# Design review: a minibinder for a T9SS type A sorting domain-containing protein

Target, a T9SS type A sorting domain-containing protein from the FCB group: MESYAGLTENDLSKITTVPNPFVVSSRFEVGAYGLEKTIQFHFLPPKCTIRIFNISGDLIQTIEHTNETSIDTWNLQSYNGQEVAFGVYFYHVDAQGIGEHIGKMAIIK

Starting binder, 91 residues: DKILEKGLRKIKKIVKKKKDFDKAYTLAKFIVKKIAKELGSKKVRELAEKVIKRLDKLIKGKDDEEKKILLIIYFIYFEIRLKKIKKKENQ

Predicted starting complex, target first:
């Protein structure tokens, strides 16, 4: 099976974030590619919804992944465009027809 | 919509009391099962069963803070999926 139709919920357990932890630099704001402040989700199913929560259980951001690729990104901003605080975040991946997955990530200084 | 909103607020209030995770989880399961029974569709009942089974597995071995966050996240997941099911059933 060579399409997302062949994916099972167990395949979602491979989903991970890079970098983790994400280390914030206040002076040079440099990631691997200069000024980019992003966390990448890897091994995504072709279509899913990613919801990001803080440790209080507040929904911070929703990412609709519909481009049929295995990677998407988060720019470390809330849905209001505010940069998020340092700390632990949970992400939930909802892939209708396949299953769901939950993971953790950290943003530190 | 109103039943879900009231249930979520009640769960969040109980979760913030920290010493009552077991009571919060018991209440969350009761609310989810009651909604599934009263709304009646097979898809809603299957969603409720999946959410509860998933939570039961995820909270094993976790501290109380992580258990509380997982409870909130999966109740939000339940309400989002429930709304999608009801919208399709009304079309």
């Amino acid at each position: 099976m060579e399409s997302y139709a062949g994916l099972t919920e167990n395949d979602l357990s491979k989903i991970t974030t890079v970098p983790n932890p994400f280390v914030v630099s206040s002076r040079f704001e440099v990631g691997a590619y200069g000024l980019e402040k992003t966390i990448q989700f890897h091994f995504l199913p072709p279509k899913c919804t990613i919801r990001i929560f803080n440790i209080s259980g507040d929904l911070i951001q929703t990412i609709e992944h519909t481009n049929e690729t295995s990677i998407d990104t988060w720019n470390l901003q809330s849905y209001n465009g505010q940069e998020v605080a340092f700390g632990v975040y949970f992400y939930h991946v909802d892939a209708q027809g396949i299953g769901e997955h939950i993971g953790k990530m950290a943003i530190i200084k | 919509d109103k039943i879900l909103e009231k249930g979520l607020r009640k769960i969040k209030k109980i979760v913030k009391k920290k010493k009552d995770f077991d009571k919060a989880y018991t209440l969350a399961k009761f609310i989810v099962k009651k909604i599934a029974k009263e709304l009646g569709s097979k898809k809603v009942r299957e969603l409720a069963e999946k959410v509860i089974k998933r939570l039961d597995k995820l909270i094993k071995g976790k501290d109380d803070e992580e258990k509380k966050i997982l409870l909130i996240i999966y109740f939000i997941y339940f309400e989002i999926r429930l709304k999608k099911i009801k919208k399709k059933e009304n079309q």

The site is mostly a face of the target's strands, where Phe53, Phe90, His92 and Ile102 offer packing surface alongside charged Arg51, Asp94, Glu100 and Lys104. Loop residues, including Ile55, Gly57 and Gln96, border it. The starting binder meets this face with helix 4, assisted by helix 3.

All structures and effects here come from comparing computed interfaces, and none is measured. Each round edits the baseline, meaning the best binder so far.

## Round 1

The Arg54Leu/Ile76Thr/Tyr77Val/Ile80Val form is predicted to grip the target far less tightly. No reliable pose emerges. In the baseline, Arg54 on helix 3 pairs with target Glu100, while on helix 4 Ile76 meets target Phe53, Tyr77 covers His92, Asp94 and Glu100, and Ile80 meets Arg51. Removing a charge while shrinking these side chains plausibly strips away too much of the interface.

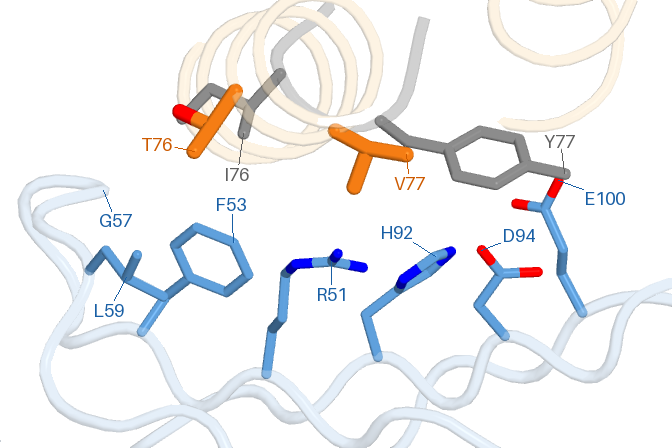
Tyr77Val and Ile76Thr near target Phe53, His92, Asp94 and Glu100, with old side chains gray, new ones orange and target residues blue. The close-ups each come from a single predicted structure, whose polar contacts are dashed; the description keeps to bonds found in a majority of the models.

## Round 2

Variant Arg54Lys/Glu66Pro/Ile73Val/Ile80Glu has much lower predicted affinity than the baseline. Lys54 keeps the salt bridge to target Glu100, and Glu80 still lies against target Arg51. Pro66, however, gives up glutamate's contacts with target Phe90 and Lys104, and may distort helix 4. The shorter Val73 also loses Phe90, and binder Leu58 leaves target Ile102. Thinner hydrophobic packing is a likely contributor.

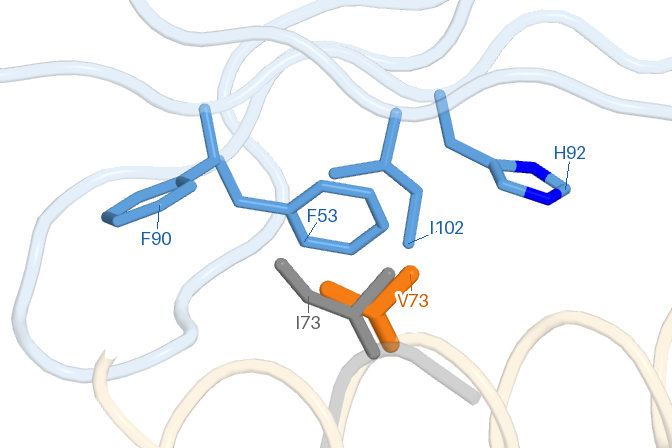
Ile73Val with target Phe53, Phe90, His92 and Ile102.

## Round 3

Ile80Val/Arg81His renders the binder less potent in the prediction. Val80 only grazes target Arg51, where isoleucine rested. His81 hydrogen-bonds to target Asp94, but lacks arginine's salt bridge there and its contact with Gln96. Binder Lys50 also loses its pairing with target Glu9. Both new side chains are shorter, suggesting that this end of helix 4 needs reach.

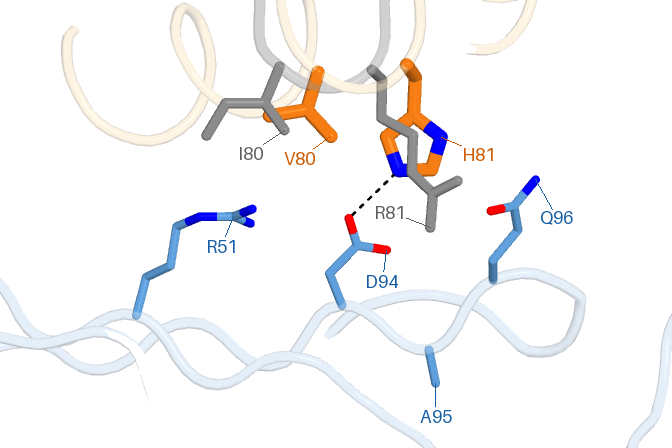
Arg81His and Ile80Val near target Arg51, Asp94 and Gln96.

## Round 4

As a variant of the baseline, Leu58Lys/Glu66Tyr is predicted to be a far weaker binder. Its placement on the target is uncertain. Lysine puts a charge where the binder's Leu58 lay against hydrophobic target Ile102, and tyrosine removes the acid that paired with target Lys104. Either mismatch could account for the drop.

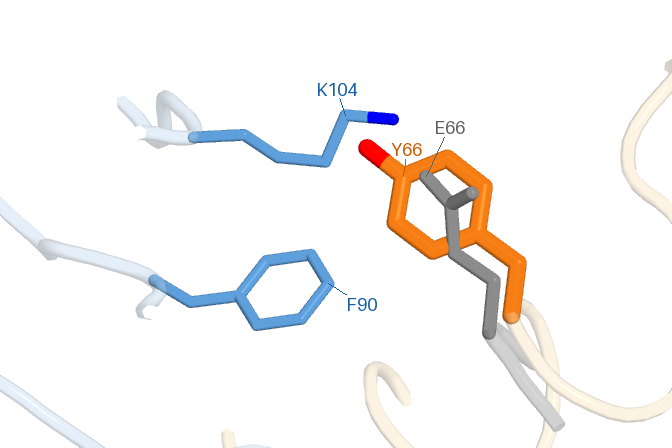
Glu66Tyr beside target Phe90 and Lys104.

## Round 5

For mutant Arg54Lys/Tyr74Phe, modelled binding is greatly diminished. Lys54 still pairs with target Glu100 and now also with Glu9, which binder Lys50 releases. Phe74 stays against target Glu100 and Ile102, but loses tyrosine's hydrogen bond to Glu100 and its packing on His92. The missing hydroxyl is a natural suspect, although Arg54Lys appears in round 2 as well and may share the responsibility.

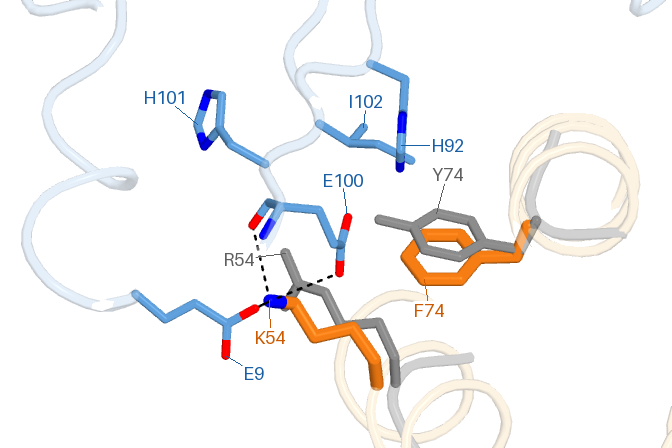
Tyr74Phe and Arg54Lys near target Glu9, His92, Glu100 and Ile102.

## Round 6

The Leu58Ile/Ile76Leu/Tyr77Asn/Arg81Lys form has a much looser predicted grip. The complex is too uncertain to read new contacts from. The most drastic edit is at 77, where small, polar asparagine replaces a ring spanning target His92, Asp94 and Glu100. The others preserve their chemistry but alter the shapes offered to target Ile102, Phe53 and Asp94, so they may contribute too.

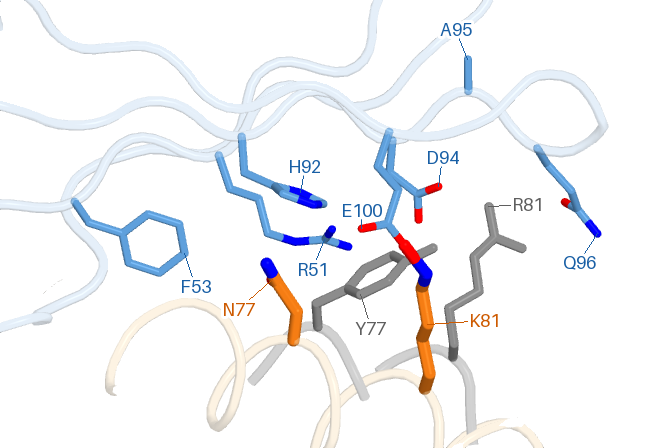
Tyr77Asn and Arg81Lys near target His92, Asp94, Gln96 and Glu100.

## Round 7

Variant Lys50Gln/Glu66Leu shows far lower computed affinity. It finds no dependable binding position. Both edits neutralize salt-bridge partners, Lys50 for target Glu9 and Glu66 for target Lys104. Leucine could in principle pack against target Phe90 as Glu66 does, so lost charge pairing seems the likelier explanation.

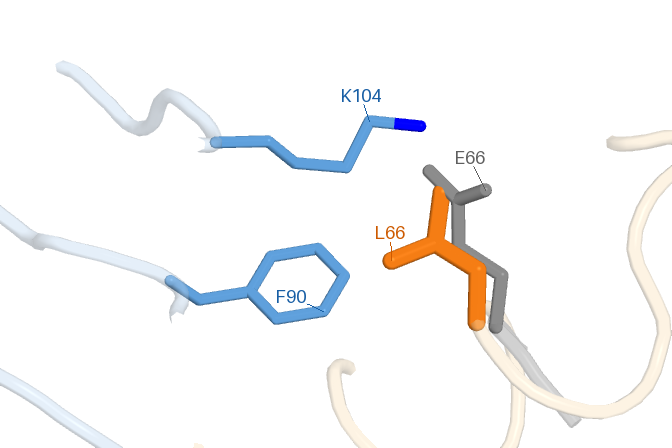
Glu66Leu with target Phe90 and Lys104, the variant laid onto the earlier design's pose.

## Round 8

Ile73Tyr/Ile80Glu renders the binder far less potent, as modelled. No trustworthy pose results. Ile73 sits among target Phe53, Phe90, His92 and Ile102, where a tyrosine may be too bulky. Glu80 might seem a good partner for target Arg51, but it forms no salt bridge in round 2, and its separate effect remains unknown.

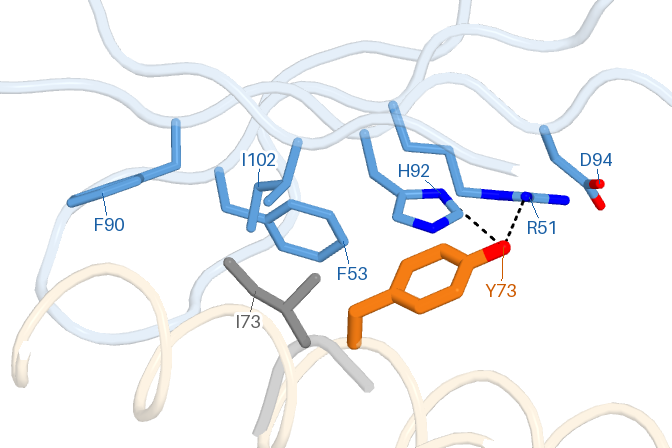
Ile73Tyr among target Phe53, Phe90, His92 and Ile102.

## Round 9

As a variant of the baseline, Lys16Arg/Arg45Glu/Lys68Arg/Ile69Ala is a stronger predicted binder, and it becomes the new baseline. Arg16 on helix 1 forms a salt bridge with target loop residue Asp58, where lysine made no lasting contact. Ala69 keeps target Phe90 but gives up Ile55, which binder Glu65 now touches. Positions 45 and 68 have no stable target contact before or after.

The added loop contact may help, and the smaller alanine may let helix 4 settle differently, but no edit can be credited alone.

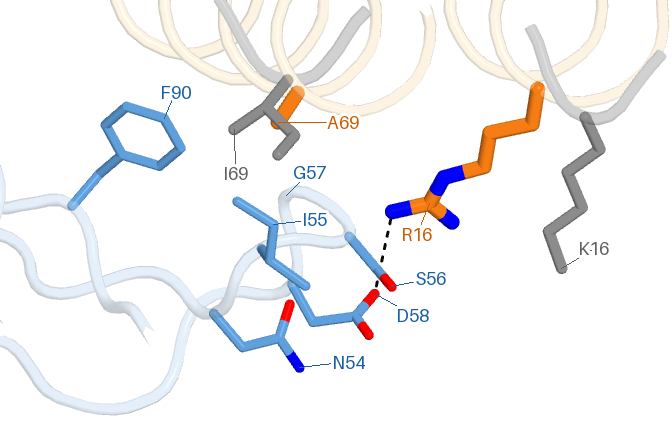
Ile69Ala and Lys16Arg near target Ile55, Ser56, Asp58 and Phe90.

## Round 10

For mutant Arg16Tyr/Leu70Ile, predicted binding is roughly preserved, and the baseline stays. Tyr16 trades the salt bridge with target Asp58 for packing on Ser56 and a hydrogen bond to its backbone. Ile70 on helix 4 meets target Phe90, as leucine did. The loop appears to accept more than one kind of partner, so the Asp58 salt bridge looks replaceable.

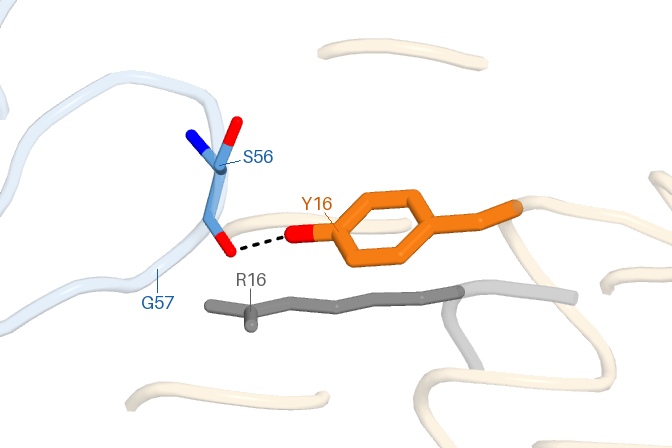
Arg16Tyr near target Ser56 and Gly57, with the old binder laid onto the new pose.

## Round 11

The Arg54Phe/Arg81Gln form is expected to hold the target much less tightly. Phe54 hardly reaches target Glu100. Gln81 hydrogen-bonds to target Asp94 but no longer touches Gln96. The salt bridges to both acids are gone, which suggests that neutral side chains are poor substitutes along this acidic edge.

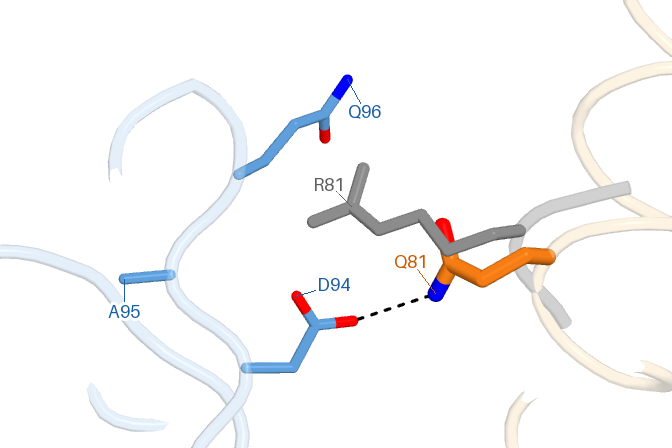
Arg81Gln beside target Asp94, Ala95 and Gln96.

## Round 12

Variant Arg16Tyr/Ile73Ser/Tyr77Thr/Arg81His falls far below the baseline in predicted affinity. Its pose is unresolved. Tyr16 is tolerated in round 10, which points toward the helix 4 edits. Serine withdraws hydrophobic bulk from target Phe53, Phe90 and Ile102, threonine removes the ring over target His92, and histidine again replaces the arginine paired with Asp94.

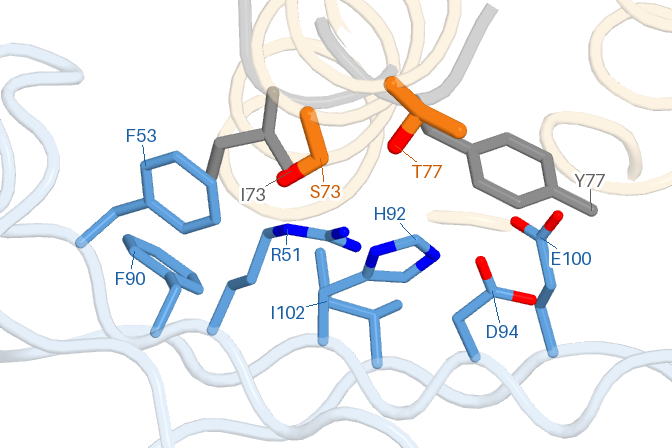
Ile73Ser and Tyr77Thr near target Phe53, Phe90, His92 and Asp94.

## Round 13

Glu65Asn/Glu66Lys/Ala69Gly/Tyr77Leu renders the binder much less potent by prediction. No credible complex forms. Lys66 would put a positive charge beside target Lys104, and Leu77 lacks tyrosine's broad ring. Asn65 and Gly69 shorten the side chains that met target Ile55 and Phe90, and both tend to destabilize helices. Any of these could matter.

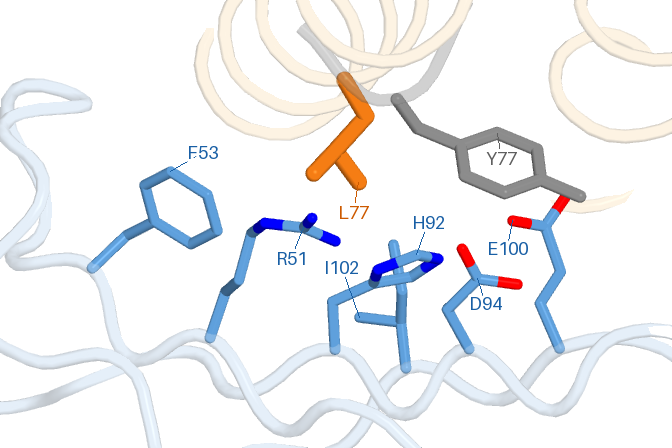
Tyr77Leu near target His92, Asp94 and Glu100.

## Round 14

As a variant of the baseline, Arg16Glu/Ile73Leu/Arg81His/Lys88Leu is computed to be a far weaker binder. The prediction cannot place it with confidence. Glu16 may repel target Asp58, His81 replaces the basic partner of target Asp94, and Leu73 changes the branching of a central side chain. Lys88 only brushes target Gln96, so its replacement seems a less likely cause.

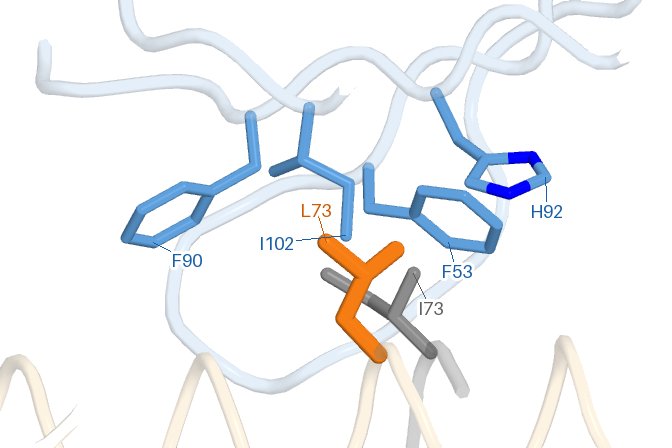
Ile73Leu among target Phe53, Phe90, His92 and Ile102.

## Round 15

For mutant Phe30Lys/Leu71Ile, predicted binding is enhanced, and both edits are carried forward. Neither position 30 on helix 2 nor position 71 on helix 4 holds a steady target contact, before or after. Binder Leu70 does gain packing against target Ile102. A shift within the helical bundle could be responsible, but the edited residues' contacts do not explain the gain.

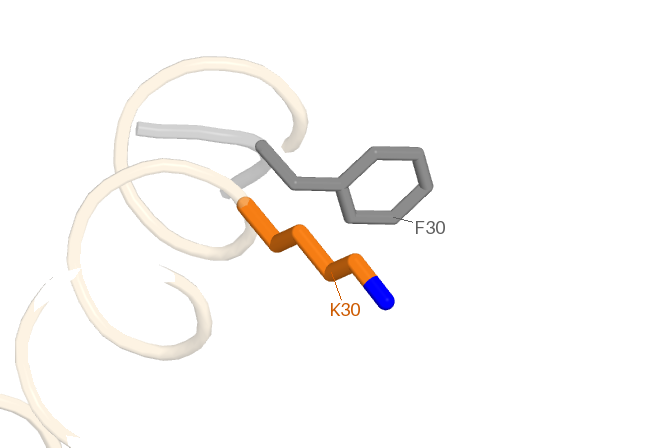
Phe30Lys, with no target residue close enough to be drawn.

## Round 16

The Lys57Glu/Ile76Tyr form is predicted to grip the target about as tightly, so the baseline stands. The binder's position 57 on helix 3 stays clear of the target. Tyr76 keeps isoleucine's contact with target Phe53 and extends to target Arg51 and Leu59. There appears to be room for a ring here, though the wider contact brings no evident benefit in this pairing.

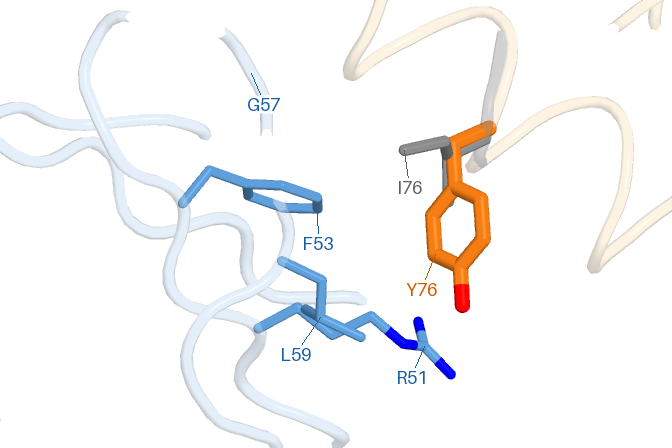
Ile76Tyr near target Arg51, Phe53, Gly57 and Leu59.

## Round 17

Variant Val44Ala/Ile59Leu has predicted affinity similar to the baseline and is not kept. Both binder positions lie on helix 3 and make no persistent target contact in either form. Mild hydrophobic swaps here probably leave the binding face undisturbed.

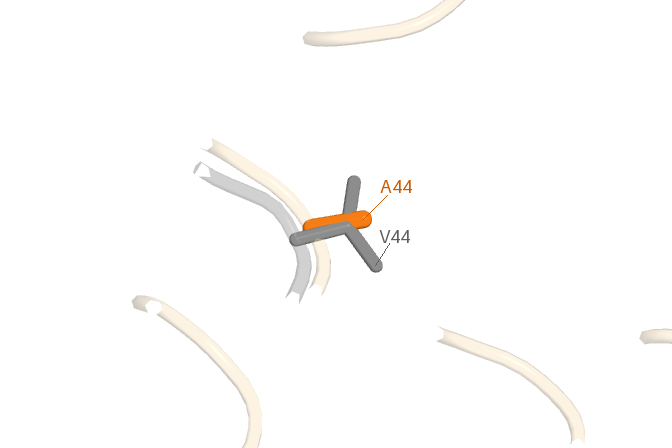
Val44Ala, with no target residue near enough to be shown.

## The resulting design

The best design overall is the round 15 binder, carrying Lys16Arg/Phe30Lys/Arg45Glu/Lys68Arg/Ile69Ala/Leu71Ile. Its interface is confidently modelled, and it is predicted to bind better than the start.

Final binder: DKILEKGLRKIKKIVRKKKDFDKAYTLAKKIVKKIAKELGSKKVEELAEKVIKRLDKLIKGKDDEEKRALIIIYFIYFEIRLKKIKKKENQ

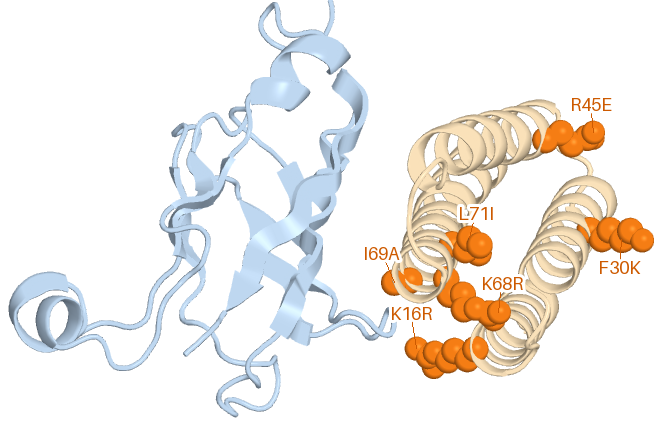
The whole final complex, with the target pale blue, the binder pale orange and side chains that differ from the start as orange spheres.

## What this target wants from a binder

The predictions favor a hydrophobic helix face laid across target Phe53, Phe90 and Ile102, with binder Ile73 at its center, supported by Leu58, Ala69, Leu70 and Ile76. Next to it they favor tyrosines at 74 and 77 over target His92 and Glu100, with the Tyr74 hydroxyl bonding to Glu100, and isoleucine at 80 against target Arg51.

Around that core they favor complementary charges: binder Arg54 for target Glu100, Arg81 for Asp94, and Glu66 for Lys104. There is more freedom at the margins. Position 16 can meet the target's Ser56–Asp58 loop with arginine or tyrosine, and position 76 accepts tyrosine. Positions off the interface also merit exploring.

The predictions argue against resizing Ile73, shrinking Tyr77, neutralizing or reversing those core charges, and putting proline or glycine into the contacting stretch of helix 4. Every round changes several residues together, so these preferences are inferred from combinations and remain untested one at a time.